Designing a minibinder against a transporter-associated domain

The target is the transporter-associated domain-containing protein from a Gammaproteobacteria bacterium.

Target sequence: MDIMPQADGTFMLEGSMMIRDINRRIDWDLPTDGPKTLSGLILETAQSIPESNVGITIGPYRLETVLIKDNVVKMAKAERIELETDEEEEED

Starting binder: LKPGERRRFIRRDRNGKETPVEVYPATEQFTEDEIVRFMLGLRARRQARVLETEPELRRAKDRAARGGATIDEVERLNDRLEAARAAQ

Backbone model:
């Protein structure tokens, strides 16, 4: 399996890619204590097999499905959000 | 999921660590042609990795035979090559 970096800093991933391999290749810390594949992680987090593409956020990571087929995520776009800041507006 | 709908959960790992998660409708859509191009690009990158790893492994074995590379280096390259081949 391989990873396709995008010009905007996101990655295109096959859903069958092992989470451990993703973490090693791009130095991420996606959870590895449950499902072994990216597809499994997304479907477990969604708690259902969606009829249309969904996104999930886990900590600093955003994962959006690109192709779901035969109840499996085939491809997803992955992004690490550099700043986990709640939207706050302070007015002086 | 309805448009604009978000669901929030707490994910608990085996050690009891809690991580907030959200589920929402995907914000970006791709055409079938774009998806096919991404899939073909991923296949091509897999093939290129195999082609690059085989000569690196040969060179590392040559260096090890001359006392220049560690056994760990050869094992890491062999593992990479086997992983790349299995993905095909």
């Amino acid at each position: 399996m391989d990873i396709m970096p995008q010009a905007d800093g996101t990655f295109m991933l096959e859903g069958s890619m092992m989470i451990r391999d993703i973490n090693r290749r791009i130095d991420w810390d996606l959870p590895t204590d449950g499902p072994k594949t990216l597809s499994g992680l997304i479907l477990e987090t969604a708690q259902s097999i969606p009829e249309s593409n969904v996104g999930i956020t886990i900590g600093p990571y955003r994962l959006e499905t690109v192709l779901i087929k035969d109840n499996v995520v085939k491809m997803a776009k992955a992004e690490r959000i550099e700043l986990e800041t709640d939207e706050e507006e302070e007015e002086d | 999921l309805k448009p604009g709908e978000r669901r929030r959960f707490i994910r608990r790992d085996r050690n009891g660590k809690e991580t907030p998660v959200e589920v929402y409708p995907a914000t970006e859509q791709f055409t079938e042609d774009e998806i096919v191009r991404f899939m073909l690009g991923l296949r091509a990158r897999r093939q290129a990795r195999v082609l690059e790893t085989e000569p690196e492994l040969r060179r590392a074995k040559d260096r090890a035979a001359r006392g220049g590379a560690t056994i760990d280096e050869v094992e890491r390259l062999n593992d990479r090559l086997e992983a790349a081949r299995a993905a095909q």

None of these binders was made or tested, so every structure and outcome is computed rather than measured.

What happens when the starting binder receives p.Lys2Asn/p.Arg45Trp? Its Lys2 has no lasting contact, while Arg45, in the first helix, rests on target Asp2 and hydrogen-bonds to the backbone of target Ile3. Predicted binding is improved, and this design becomes the parent, the best so far and the basis for further substitutions. Neither new residue holds on to the target. The gain may come from the binder's third helix, where Ile71 now meets target Leu67 and Glu75 forms a salt bridge with target Lys69.

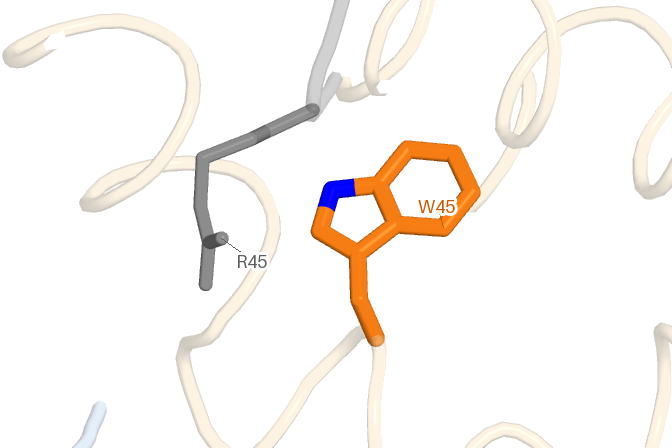
p.Arg45Trp, with the old binder laid onto the new pose, the old side chain gray and the new one orange; target residues are blue in close-ups, but none is near enough here. These views use one predicted model apiece and draw its polar contacts as dashes; the discussion ignores those that don't recur across predictions.

Does p.Gln47Phe/p.Arg59Glu matter, when neither helical residue steadily touches the target? The modelled interface improves, making this the new parent. Both positions remain out of contact, so the effect is probably indirect; binder Leu42 now lies against target Ile3 and Met75.

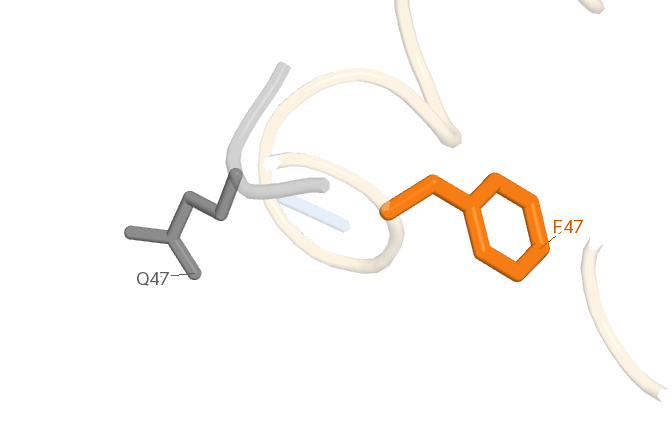
p.Gln47Phe, with the old binder laid onto the new pose and no target residue close enough to draw.

How does p.Phe30Tyr/p.Met39Phe fare? The binder's Phe30, in a loop, sits on target Met12 and Val66, and its Met39 on target Met75. The variant scores below the parent and is dropped. Tyr30 adds a hydrogen bond to target Lys77 and Phe39 touches more of the surface, but binder Leu42 loses target Met75. The rigid ring at 39 may crowd its neighbor.

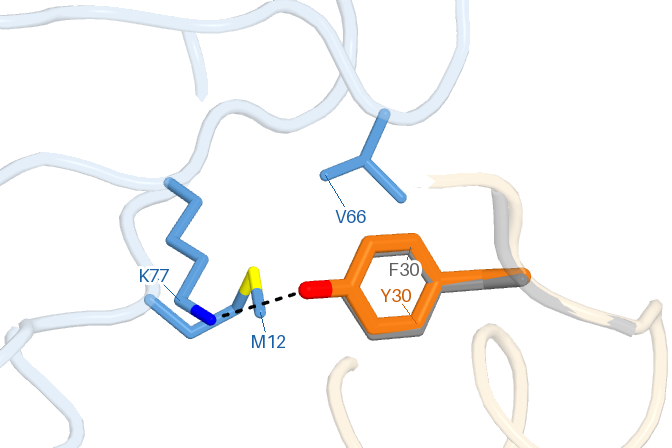
p.Phe30Tyr with target Met12, Val66 and Lys77.

What about p.Leu1Met/p.Arg43Lys? Binder Leu1 has no regular partner, and Arg43 forms a salt bridge with target Glu14. Predicted binding is essentially unchanged, and the parent stays. Met1 only grazes target Ser52, while Lys43 keeps the bridge, suggesting that either positive side chain can serve.

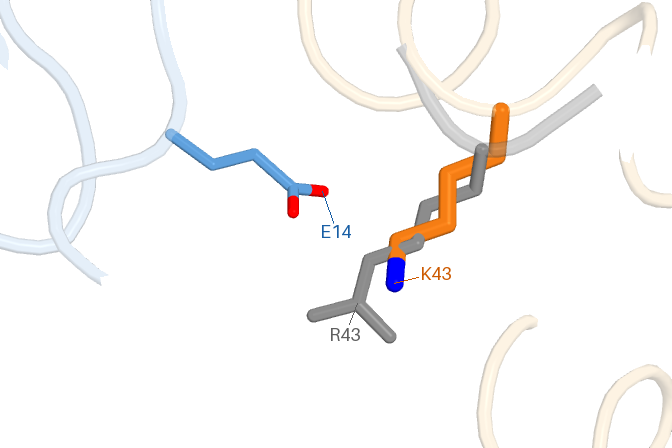
p.Arg43Lys with target Glu14.

Where does p.Pro20Thr/p.Ile71Thr lead? Pro20, in the binder's second strand, makes a backbone hydrogen bond with target Gly59, and Ile71 covers target Leu67. The calculation strongly disfavors the pair. Thr20 hardly reaches the target and Thr71 lets go. Proline may hold the strand in shape, and threonine offers leucine less nonpolar surface than isoleucine does; either loss could be responsible.

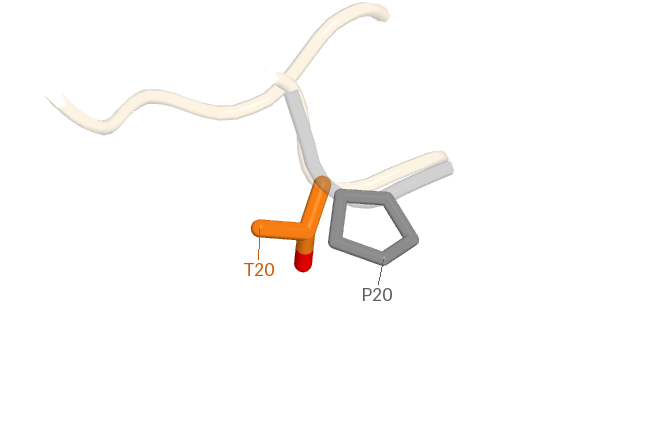
p.Pro20Thr, with no target residue close enough to draw.

What does isoleucine do at two sites, in p.Val23Ile/p.Phe30Ile? The binder's Val23 nestles among target Thr45, Ala46 and Ile56, and Phe30 spans target Met12 and Val66. This is a much poorer predicted binder. Ile23 trades target Thr45 for Val54, Ile30 keeps only target Val66, and binder Arg7 loses its hydrogen bond to the backbone of target Ala46. Even one extra carbon at 23 may disturb the fit between the target's helix and strand.

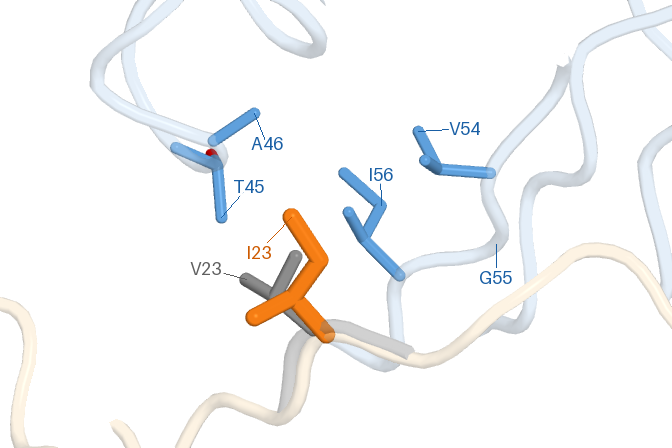
p.Val23Ile with target Thr45, Ala46, Val54 and Ile56.

How does the binder respond to p.Glu28Asp/p.Asp72Gln? Its Glu28 bonds through the backbone to target Glu64 and pairs with target Lys77, while Asp72 pairs with target Lys69. Predicted binding is reduced. Asp28 keeps both links, but its shorter side chain puts negative charge near target Glu64, and neutral Gln72 loses the salt bridge. Both changes plausibly worsen the charge match.

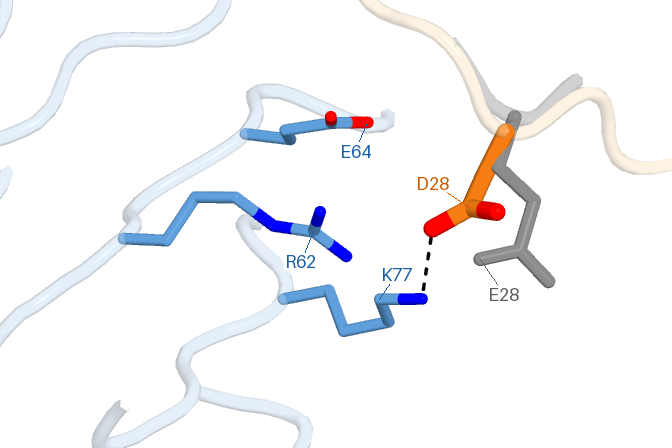
p.Glu28Asp with target Arg62, Glu64 and Lys77.

Next, what is the effect of p.Val23Met/p.Ile35Trp? Binder Val23 lies against target Thr45, Ala46 and Ile56, and Ile35, in the first helix, against target Val66. The modelled interface deteriorates sharply. Met23 misses target Thr45, and Trp35 moves onto target Leu67, Lys74 and Met75. Binder Arg7, Pro20 and Thr27 all lose hydrogen bonds, as though the added bulk shifts the binder out of position.

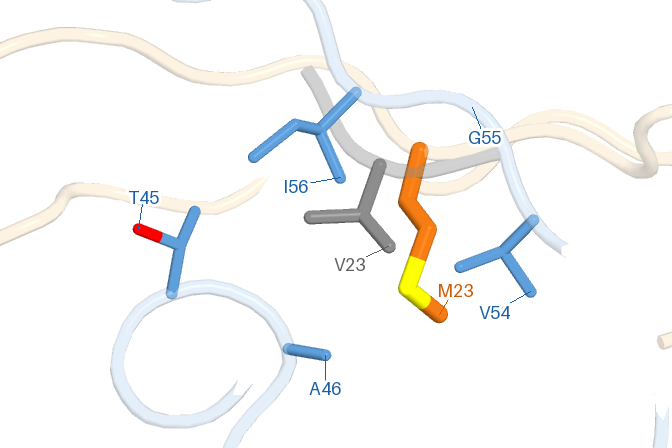
p.Val23Met with target Thr45, Ala46 and Ile56.

What comes of p.Ala26Phe/p.Glu75Pro? The binder's Ala26 touches target Asn53 and Val54, sharing a backbone hydrogen bond with the former, and Glu75 bridges to target Lys69 and Lys74. The result scores far below the parent. Phe26 spreads onto target Glu64 and Thr65, and binder Thr27 loses its bonds to that glutamate. Pro75 gives up the salt bridges and may also distort its helix, so the ring need not be the main cause.

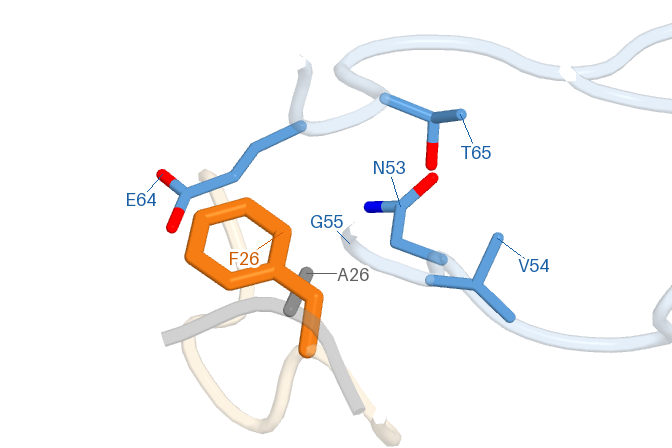
p.Ala26Phe with target Asn53, Val54, Glu64 and Thr65.

And p.Ala26Pro/p.Arg43Lys? In the parent, Ala26 bonds to the backbone of target Asn53, and Arg43 pairs with target Glu14. The calculation disfavors this variant. Lys43 retains the salt bridge, but Pro26, having no backbone NH to donate, loses the hydrogen bond. Since the lysine was tolerated earlier, proline is the likelier cause.

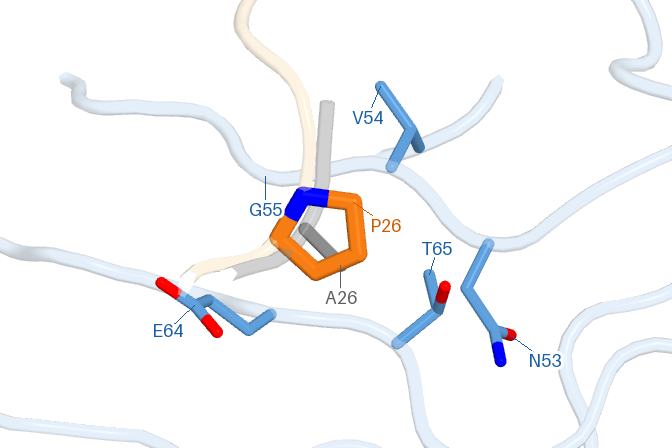
p.Ala26Pro with target Asn53, Val54 and Glu64.

What follows from p.Val23Ala/p.Ile71Gln? Binder Val23 occupies the space by target Thr45, Ala46 and Ile56, and Ile71 rests on target Leu67. Predicted binding is greatly reduced. Ala23 reaches only target Ala46, and polar Gln71 detaches. Larger and smaller residues at 23 have now accompanied steep losses, which suggests a close fit for valine, although each came with a second substitution.

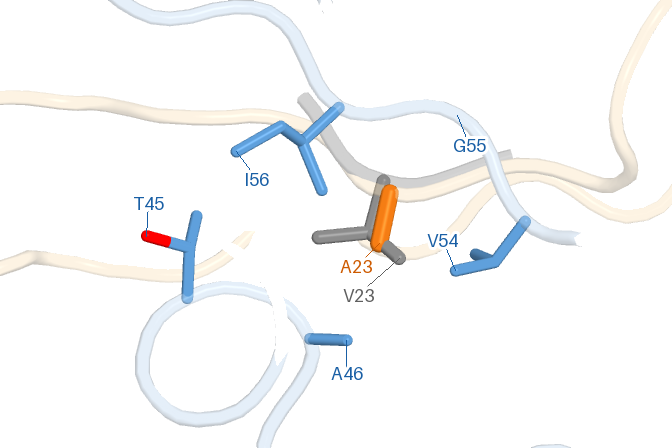
p.Val23Ala with target Thr45, Ala46 and Ile56.

How does p.Leu1Ile/p.Arg11Ile compare? Binder Leu1 is free of the target, whereas Arg11, in the first strand, lies on target Pro31 and pairs with target Asp33. The variant is a poorer predicted binder. Ile1 picks up target Val54, but Ile11 merely brushes target Ile58. A short, uncharged side chain probably cannot replace arginine beside this acidic loop.

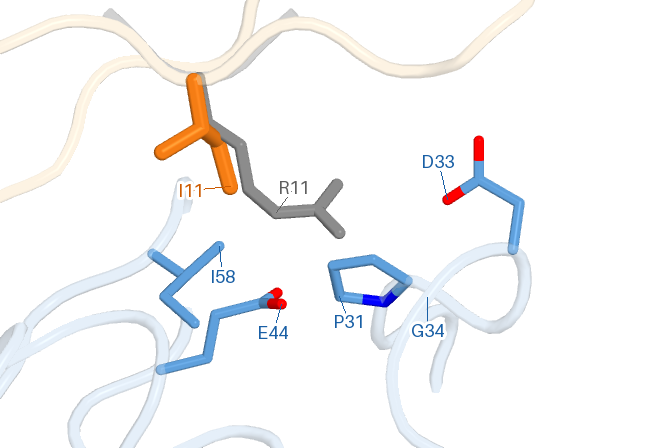
p.Arg11Ile with target Pro31, Asp33, Glu44 and Ile58.

What does p.Phe38Asn/p.Trp45Arg bring? The binder's Phe38 contacts target Met4, Met12 and Met75, while Trp45 has no steady partner. The pair is favored by the calculation and becomes the parent. Asn38 still touches target Met12 and Met75, and the restored Arg45 forms a salt bridge and a backbone hydrogen bond with target Asp2, despite lying near target Arg25. That pairing may explain the gain, though arginine's earlier removal was also part of an improvement, so its value may depend on context.

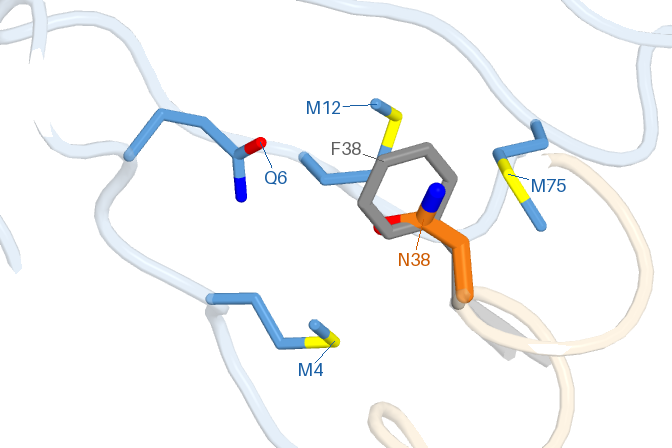
p.Phe38Asn with target Met4, Gln6, Met12 and Met75.

How does this parent take p.Glu22Gln/p.Phe30His? Its Glu22 pairs backbone to backbone with target Thr57, and Phe30 covers target Met12 and Val66. The modelled interface deteriorates. Gln22 preserves the pairing, while His30 touches only target Val66 and binder Tyr24 loses its hydrogen bond to target Glu64. Histidine may be too polar for this hydrophobic patch.

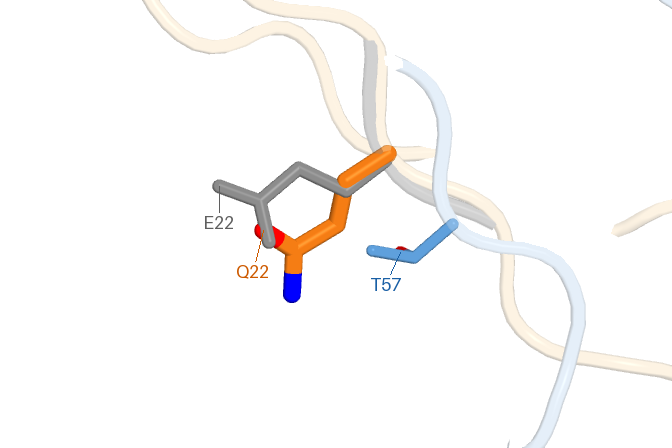
p.Glu22Gln with target Thr57.

What happens with p.Thr19Gln/p.Arg43Asn? Binder Thr19 leans on target Ile58, and Arg43 supplies the salt bridge to target Glu14. This design scores well below the parent. Gln19 keeps its contact, but neighboring Pro20 loses its backbone bond to target Gly59. Asn43 comes away, and although binder Arg46 takes over target Glu14, binder Leu42 slips off target Met12 and Met75. Both the strand and the helix seem less well seated.

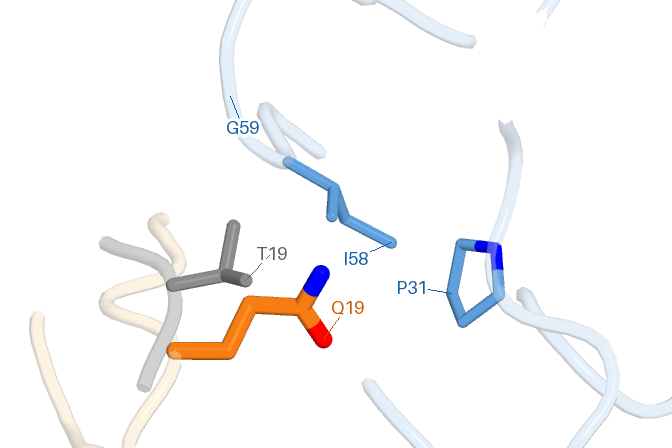
p.Thr19Gln with target Pro31, Ile58 and Gly59.

Does p.Phe30Tyr/p.Asn38Leu shift the balance? The binder's Phe30 touches target Met12 and Val66, and Asn38 target Met12 and Met75. Predicted binding stays about the same, so the parent is kept. Tyr30 holds target Val66 alone, and Leu38 meets the same methionines as asparagine. Position 38 appears permissive, and tyrosine's tolerance here points toward Phe39 as the trouble in the earlier pair.

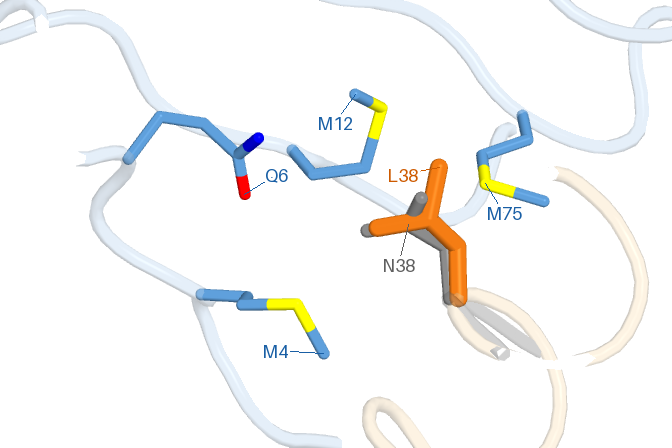
p.Asn38Leu with target Met4, Met12 and Met75.

What is the result of p.Glu22Leu/p.Ala26Thr? Binder Glu22 and Ala26 make backbone hydrogen bonds with target Thr57 and Asn53, respectively. The variant scores level with the parent and is not carried forward. Both bonds survive, as they can with most side chains. Thr26 also reaches target Glu64, while binder Thr27 and Glu28 lose their bonds to it, which suggests those bonds are not essential.

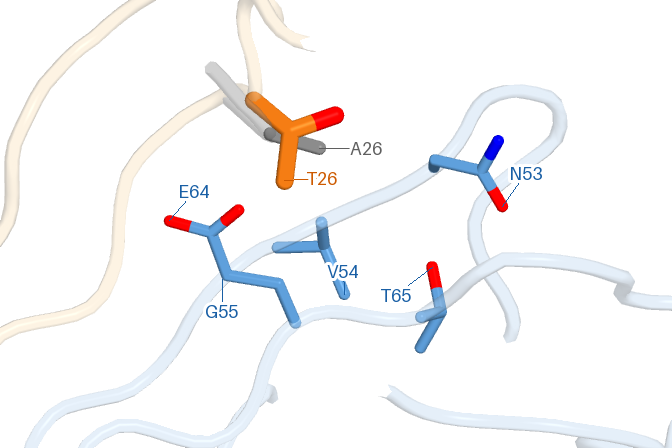
p.Ala26Thr with target Asn53, Val54 and Glu64.

What does p.Arg14Glu/p.Phe30Leu do? The binder's Arg14 rests on target Asp33 and hydrogen-bonds to it through both backbone and side chain; Phe30 lies on target Met12 and Val66. The calculation shows no clear preference, and the parent stands. Glu14 in the binder keeps the bond from its backbone, perhaps explaining why the charge reversal is tolerated. Leu30 retains target Val66, so an aromatic ring seems optional.

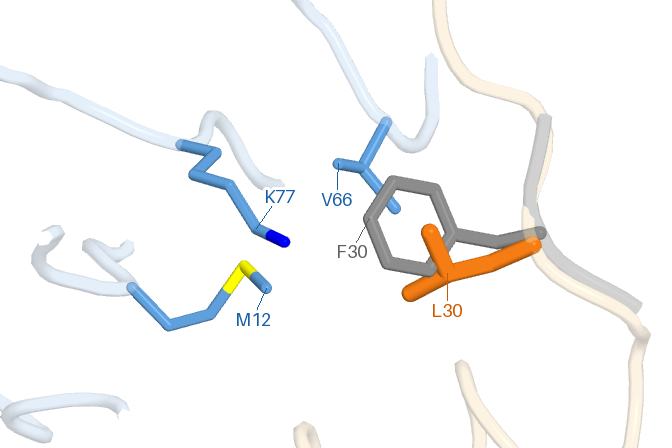
p.Phe30Leu with target Met12, Val66 and Lys77.

The best design overall comes from the p.Phe38Asn/p.Trp45Arg step. It is a far better predicted binder than the start, with a confidently modelled interface, and its net changes are p.Lys2Asn/p.Phe38Asn/p.Gln47Phe/p.Arg59Glu.

Final binder: LNPGERRRFIRRDRNGKETPVEVYPATEQFTEDEIVRNMLGLRARRFARVLETEPELREAKDRAARGGATIDEVERLNDRLEAARAAQ

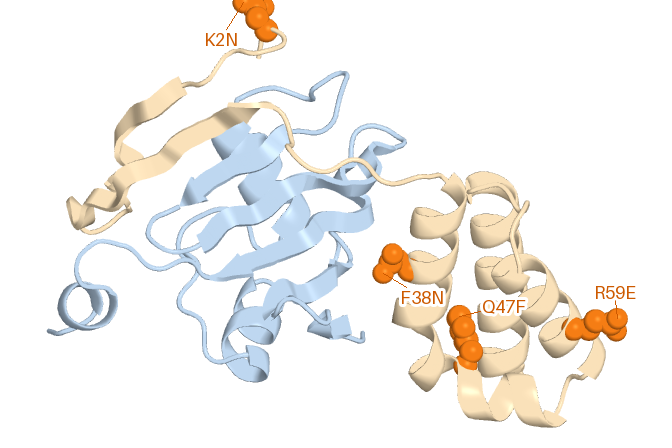
The final complex, with the target pale blue, the binder pale orange and side chains that differ from the start as orange spheres.

What does this target want? Substitutions came in pairs, so individual roles are inferred, but the predictions favor a binder strand running along target Gly55 to Gly59, its backbone bonds intact through to target Asn53. On the binder, that means keeping Pro20, Val23 and Tyr24, with a small residue other than proline at 26. They also favor hydrophobic cover for target Met12, Val66, Leu67 and Met75, supplied by phenylalanine, tyrosine or leucine at binder position 30 and by Ile35, Met39, Leu42 and Ile71.

Around that core, the calculation prefers complementary charges: positive at binder positions 11, 43 and perhaps 45, facing target Asp33, Glu14 and Asp2, and negative at 28, 72 and 75, facing target Lys77, Lys69 and Lys74. Binder positions 14, 22 and 38 look forgiving. The predictions argue against resizing Val23, putting bulky rings at 26, 35 or 39, making 71 polar, or giving up those salt bridges.